# An antibody Fv against a Bacillota cupin domain

The target is a cupin domain-containing protein from Bacillota, possibly a single domain of a larger chain. The site is a patch of β-strands and their adjoining loops, with a mixed polar and hydrophobic surface.

Target sequence: MTNPNRNFELFKVEVKPHCEYNSDGHAPKTQEYILVARGELTIQLATGKYVLKEGDSIHFDCYLPHIFINHLDTMLEFTDIIYYL

Starting Fv, VH then VL: VH: EVQLVQSGAEVKKPGASVKVSCEASGYTSTYHYDNWVRQATGQGPEWMGWMYPGSGYPGYAQKFQGRVTLTGDTSISTAYMELSSLRSEDTAVYYCAREQLPVGSKPGPLEELWGRGTLVTVSS VL: DIVMTQSPSILSASVGDRVTITCRASQTVYNFLAWYQQKPAEAPKLLIYKASTLQSGVPSRFSGSGSGTEFTLTISSLQPDDFGIYYCQQDINLKLNFGQGTKVEIK

This is the structural model for those sequences.
């Protein structure tokens, strides 16, 4: 999805069973919103580790390192919104 | 009050196997990592692997891959570490350590527990 | 595996001294670094997590600093109860690699 006047990017992210996805962080003054659509997300943020179930959401400063982990035997799917302030 | 209670000391011969248990008293959440760490006399702690009871899926340190099996029984809040093909170098205190994970987006302080350790002695 | 290297290996100090222990990681661990204290015949005790966050019940004379590959544990005024072995431990990838330890002993 592209729109030259918007301050965000929207992704659908899939993480295979027992896989992880690492991010060194995004541009300064960015925030990230996660909504878990399927499966269970274990997320490691600078503030700590969290477990998000289907329908759970989290909001954090994503210019810091963060890690997404799928510990389950099924596909993890989540919506990922990166918002630029 | 929550504690991790480990099984008692064991003496084994080379080539045998040992299975150490670690029971959590006082709660039943499955959203945690159970880590196993051993420490030989005069040595630093050596991480062996983790278990996530929510999936029943373990992760092993490369050094122990093929000899260690981590399992759990969530119905009795107990984690198990089994080490096979024992050698004298496996003589150590074996610890379980639990990291509790918050569910949802609400932050909280780090909740970490250690068992008292289980001495495993491997001798002829 | 990420190799965690501590210095010094042995540190002799007197009560009241400021003590500094360094931990270096073989690759970046960001702020996913913990410090443990271990006394004889006991399990390691968590002092600091996320590089600088003091665990509940740990005296304020303990502090941690650093990020990336280089970290420091400081004891501002050493007390009799603080003699023992200190370990750093990384937790970036669920593989809990420990440093080799720093023994803090009475001078």

The structures and effects described here come from structure prediction, and no binding has been measured. Antibody residues carry VH or VL and are numbered sequentially along each chain; residues without that prefix belong to the target.

At the start, CDR-H3 runs alongside the target's K49, Y50 and V51, CDR-H1 and CDR-H2 gather around H71, and VL covers the stretch from Q44 to T47. Each step mutates the reference, meaning the best design so far, and is judged against it.

## CDR-H2, CDR-H3 and the strand between K49 and V51

VH Y52→F is predicted to strengthen binding. The tyrosine lies against H71 and hydrogen-bonds to E40; phenylalanine keeps the ring contact without the hydroxyl. VH Y31 takes over the bond to E40, giving up its own to K53, and VH Y33 gains contact with T42 and K49, while CDR-H3 loses a little packing. The hydroxyl seems dispensable when a neighbour can satisfy E40. This variant becomes the reference.

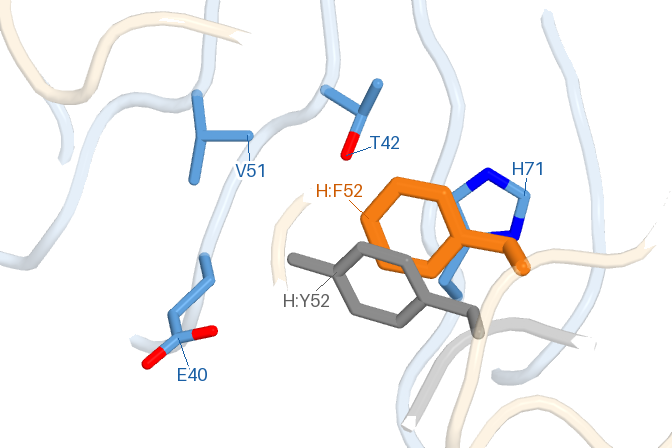
VH Y52→F near E40, T42, V51 and H71, with the old side chain gray, the new one orange and target residues blue, as in all close-ups. In every panel, a dashed line is a polar contact in that particular model; the discussion ignores those that don't recur across predictions.

VH G104→N is predicted to weaken binding severely. The glycine makes a backbone-to-backbone hydrogen bond with V51. Asparagine preserves it and also reaches D56, while VH Y33 slips off T42. These changes hardly explain so large a penalty; the loop may need glycine's small size or backbone freedom. The glycine stays.

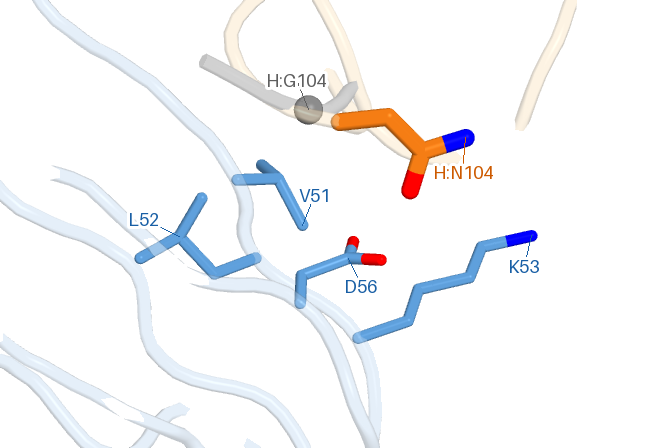
VH G104→N beside V51, L52, K53 and D56.

At the next step, VH G54→S is predicted to be harmful. The glycine only grazes H71, and the serine only grazes E40. VH S55 gains a hydrogen bond to the H71 backbone and VH Y33 loses T42, which leaves no clear cause in the contacts. The mutation is dropped.

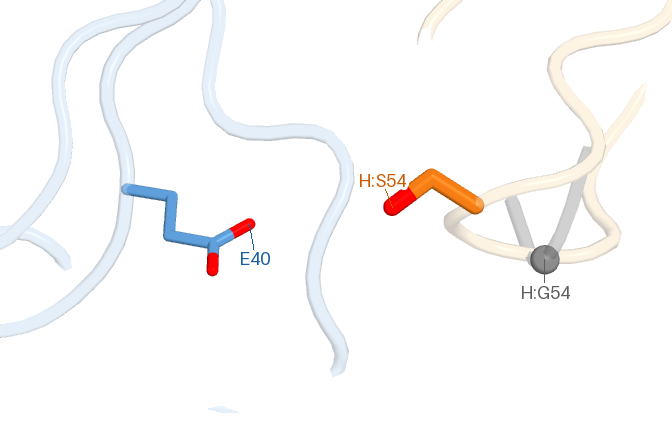
VH G54→S and the target's E40.

The pair VH S105→F / VL K50→E is predicted to destabilize the complex. Phenylalanine keeps the serine's contact with I58 and adds Y50, but cannot make its hydrogen bond to the S57 backbone. The glutamate still rests against T47 and bonds to the backbone of G48. Among smaller shifts, VL I92 loses its backbone bond to Q44. Neither mutation can be blamed individually, and neither is kept.

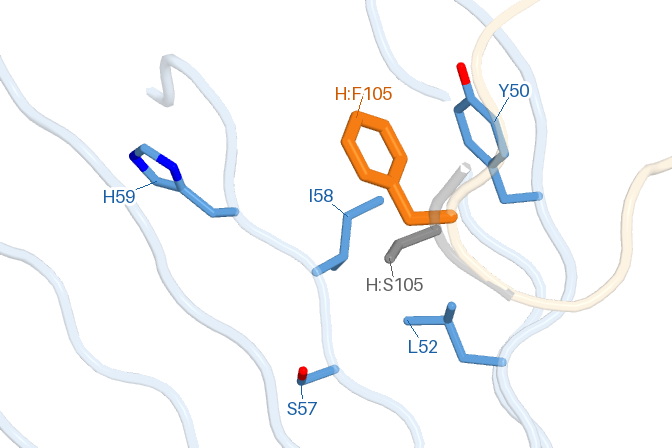
VH S105→F with Y50, L52, S57, I58 and H59.

With VH G104→H, binding is predicted to weaken drastically. The glycine's backbone bond to V51 has no counterpart to inspect, because the variant cannot be placed reliably on the target. A bulky ring plausibly disturbs the loop's close approach to the strand. The reference is unchanged.

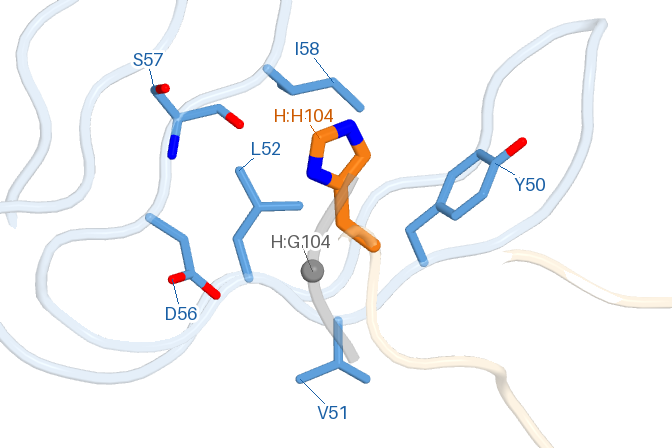
VH G104→H among Y50, V51, L52, D56, S57 and I58.

VH P102→N is predicted to stabilize the complex. Proline contacts Y50 and pairs with the V51 backbone, but has no amide hydrogen to donate. Asparagine keeps those interactions and bonds to the K49 backbone through both its main chain and its side chain. VH P107 returns to Y50, while VH V103 eases off K53 and VH Y33 off T42. Fuller pairing with the strand edge is the likely benefit, and the mutation is carried forward.

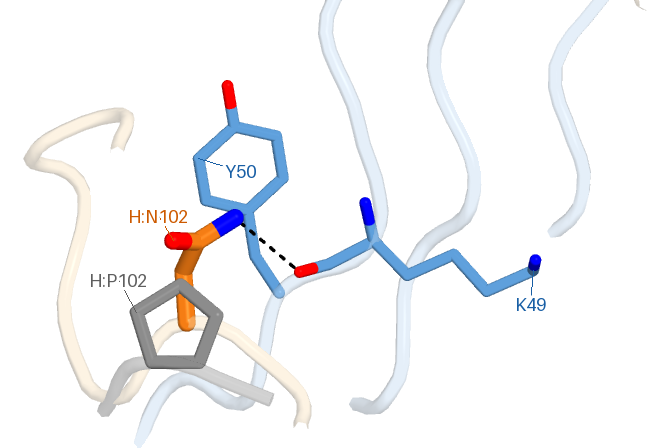
VH P102→N alongside K49 and Y50.

## The flanks at H71 and Q44

Together, VH Y57→H / VL N93→R are predicted to strengthen binding. The tyrosine contacts H18; histidine keeps that contact and also touches and hydrogen-bonds to H71. On the other flank, the asparagine only brushes Q44 and I67, whereas the longer arginine lies along N22, forms a salt bridge with D24 and bonds to Q44 through its backbone. VH S55 also engages H71 and L72, and VL N31 the A46 backbone. This step cannot divide the credit, and both mutations enter the reference.

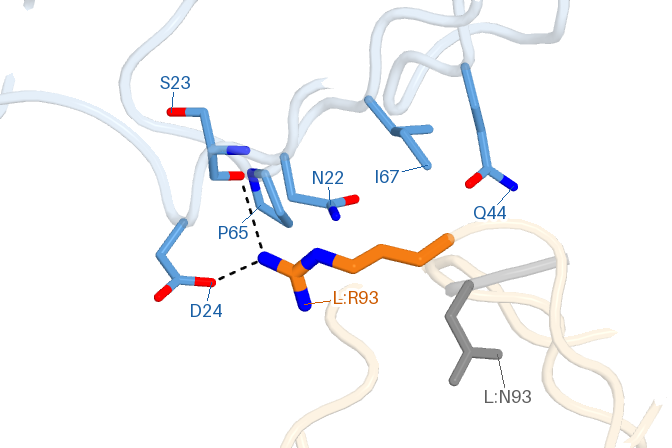
VL N93→R with N22, S23, D24, Q44, P65 and I67.

VH F52→N is predicted to weaken binding. Both side chains touch H71, and VH S55 now leans on it too, while VL K50 loses its hydrogen bond to the T47 backbone. A small polar amide probably covers the histidine less well than an aromatic ring does. Phenylalanine is retained.

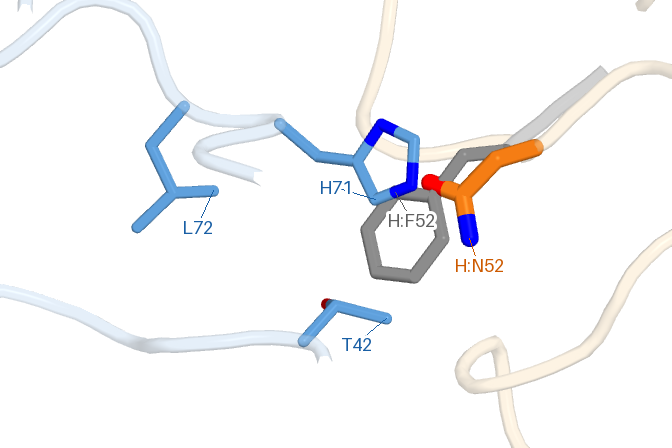
VH F52→N near T42, H71 and L72.

The mutation VL K50→R is predicted to be harmless, with no real gain either. Arginine lies against T47 and hydrogen-bonds to its backbone just as lysine does, so either long, basic side chain appears to serve. The reference keeps lysine.

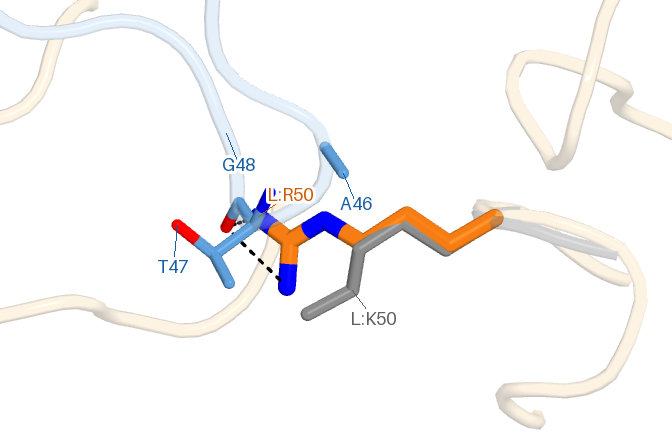
VL K50→R beside A46, T47 and G48.

VL D91→W is predicted to destabilize the complex sharply. The aspartate forms a salt bridge with K49, and its backbone bonds to Q44. Tryptophan touches both residues but makes neither interaction. Hydrogen bonds from VL R93 to Q44, VL N31 to A46 and VH H57 to H71 also disappear. The likely cost is twofold: K49 loses a counter-charge, and the indole crowds a polar junction. Aspartate stays.

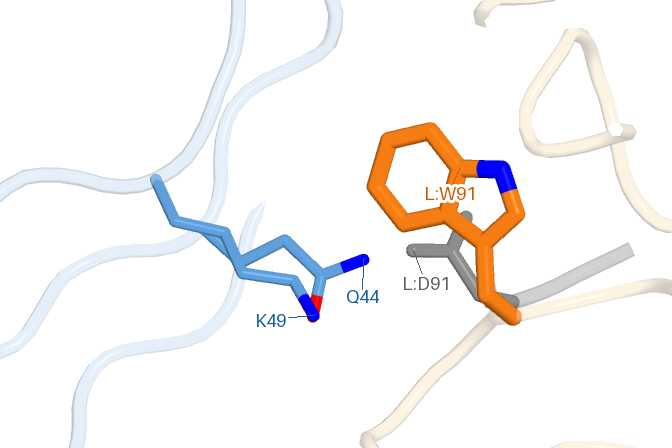
VL D91→W with Q44 and K49.

## CDR-H1 and the CDR3 loops

VH Y33→L is predicted to be harmful. The tyrosine both lies against H71 and hydrogen-bonds to it, while leucine contacts K49 instead. VH F52 picks up T42 and I69, but VH W50 loses H71 and VH H57 loses its bond to that residue. The tyrosine seems to organize the whole cluster around the histidine, and it is kept.

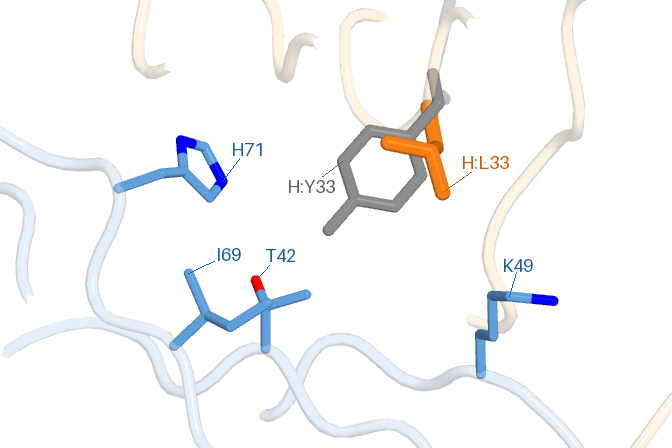
VH Y33→L among T42, K49, I69 and H71.

VH V103→A is predicted to leave binding essentially unchanged. In this reference the valine makes only glancing contact with V51 and K53, and alanine still skims V51. There is apparently little to lose by trimming it, and the reference stands.

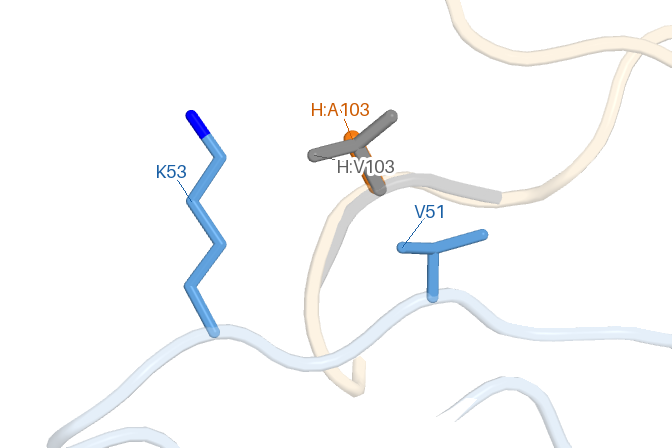
VH V103→A next to V51 and K53.

For VL R93→A, the prediction is weaker binding. Alanine keeps the backbone bond to Q44 but loses the N22 contact and the D24 salt bridge. VL Y30 bonds to D24 instead, while VL L94 loses its hydrogen bond to Q44 and VH H57 its bond to H71. This isolates the arginine side chain as a contributor, although it does not show what VH Y57→H adds. Arginine remains.

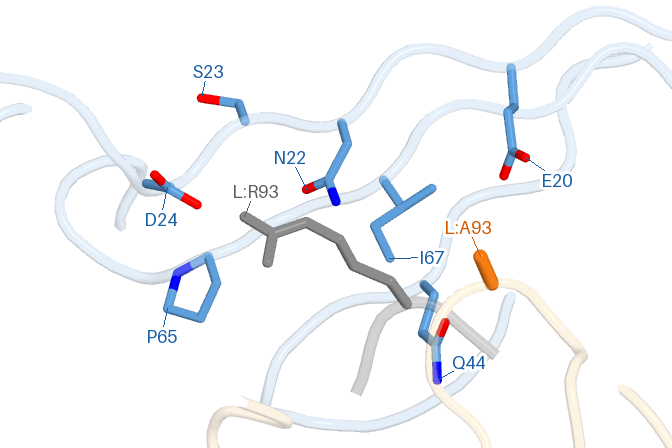
VL R93→A with E20, N22, S23, D24, Q44, P65 and I67.

VH W50→Q / VH G104→Y is predicted to be very harmful. The tryptophan rests against H71, whereas glutamine finds no lasting partner. The tyrosine keeps glycine's backbone bond to V51 and spreads over Y50, L52, S57 and I58, yet VH N102 loses its main-chain pairing with K49, and VH H57 its bond to H71. The result fits the other substitutions of VH G104, but the loss of the tryptophan may contribute too. Both are discarded.

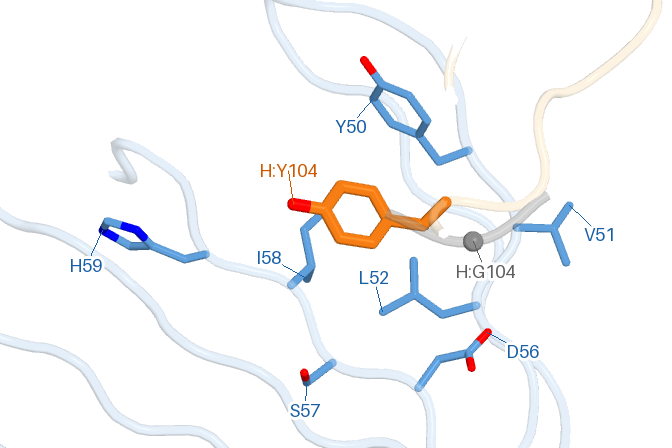
VH G104→Y against Y50, V51, L52, D56, S57, I58 and H59.

VH Y33→A is predicted to weaken binding greatly. The ring contact and hydrogen bond to H71 vanish, and alanine makes no steady contact of its own. VH H57 switches its hydrogen bond from H71 to the H18 backbone, and VH S55 leaves L72. The penalty exceeds that of leucine, which presumably fills some of the vacated space. Tyrosine stays.

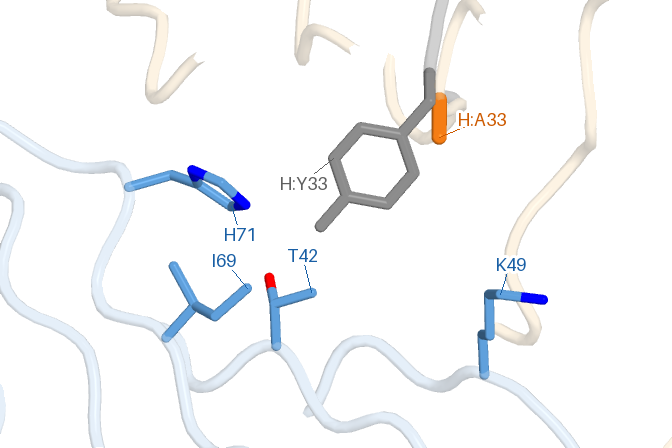
VH Y33→A near T42, K49, I69 and H71.

VH G104→T is predicted to destabilize the complex, though less than asparagine or histidine did in their earlier reference. Threonine loses the glycine's backbone bond to V51 and only just reaches Y50, from which VH P107 withdraws. Since asparagine keeps that bond and fares badly, the bond alone cannot be the explanation. A tight fit or a backbone shape suited to glycine would account for the whole series, and glycine is retained.

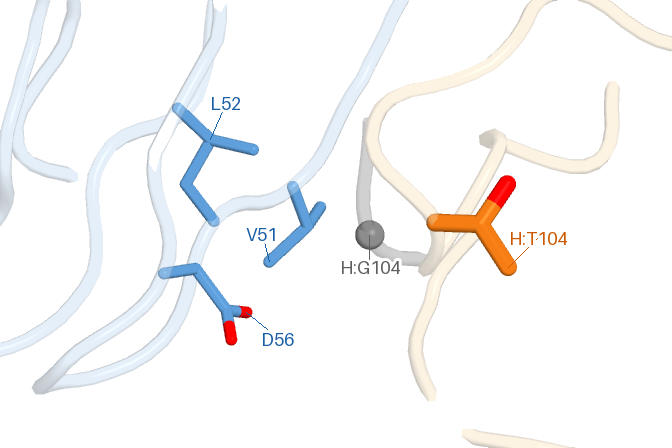
VH G104→T beside V51, L52 and D56.

VH E99→R / VL I92→S is predicted to weaken binding profoundly. In the reference, the glutamate forms a salt bridge with K49 and the isoleucine lies against P65. The variant has no trustworthy bound arrangement, so its contacts cannot be read. Placing a positive charge beside K49 is a plausible cause, but so is losing hydrophobic contact with P65. Neither mutation is adopted.

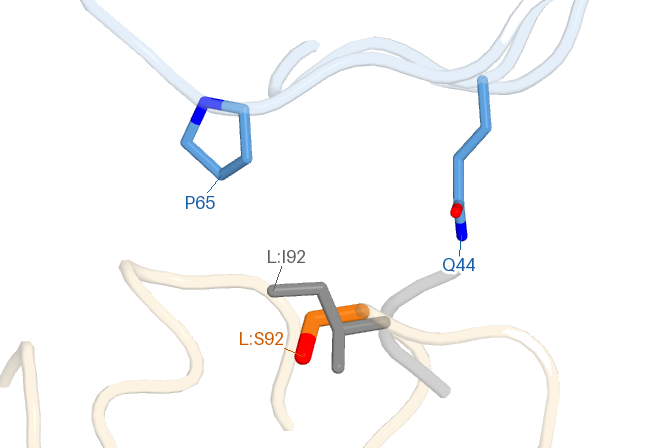
VL I92→S near Q44 and P65, with the variant laid onto the reference's pose.

## The assembled interface

The best design carries VH Y52→F / VH Y57→H / VH P102→N / VL N93→R. It is predicted to bind far more strongly than the starting Fv, with a confidently modelled interface.

Final Fv, VH then VL: VH: EVQLVQSGAEVKKPGASVKVSCEASGYTSTYHYDNWVRQATGQGPEWMGWMFPGSGHPGYAQKFQGRVTLTGDTSISTAYMELSSLRSEDTAVYYCAREQLNVGSKPGPLEELWGRGTLVTVSS VL: DIVMTQSPSILSASVGDRVTITCRASQTVYNFLAWYQQKPAEAPKLLIYKASTLQSGVPSRFSGSGSGTEFTLTISSLQPDDFGIYYCQQDIRLKLNFGQGTKVEIK

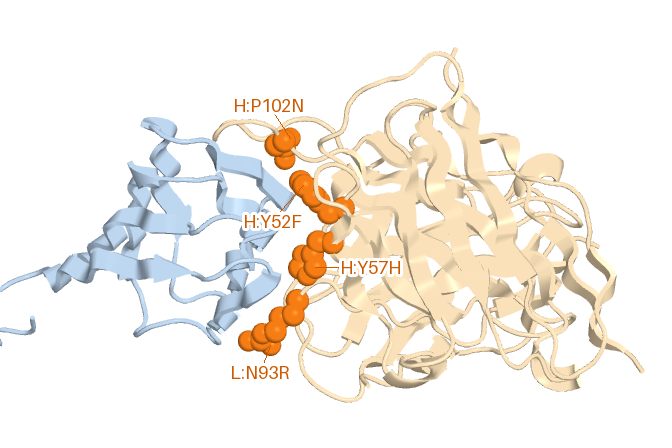
The final complex, with the target pale blue, the Fv pale orange and side chains that differ from the start as orange spheres.

The predictions favor a CDR-H3 that pairs closely with the backbone of K49 and V51, with asparagine at VH 102 and glycine at VH 104. Around H71 they favor aromatic side chains, most clearly a hydrogen-bonding tyrosine at VH 33 and phenylalanine at VH 52. VH W50 and VH H57 complete that cluster, though neither is tested alone.

They also favor complementary charges: arginine at VL 93 for D24, and aspartate at VL 91 for K49, which VH E99 engages as well. VL 50 accepts lysine or arginine, and VH 103 accepts valine or alanine.

The changes to avoid, on these predictions, are side chains at VH 104, serine at VH 54, loss of the rings at VH 33 or VH 52, and replacement of the acids around K49 with bulky or basic residues. Touching more of this target does not make up for disturbing its backbone pairing and salt bridges.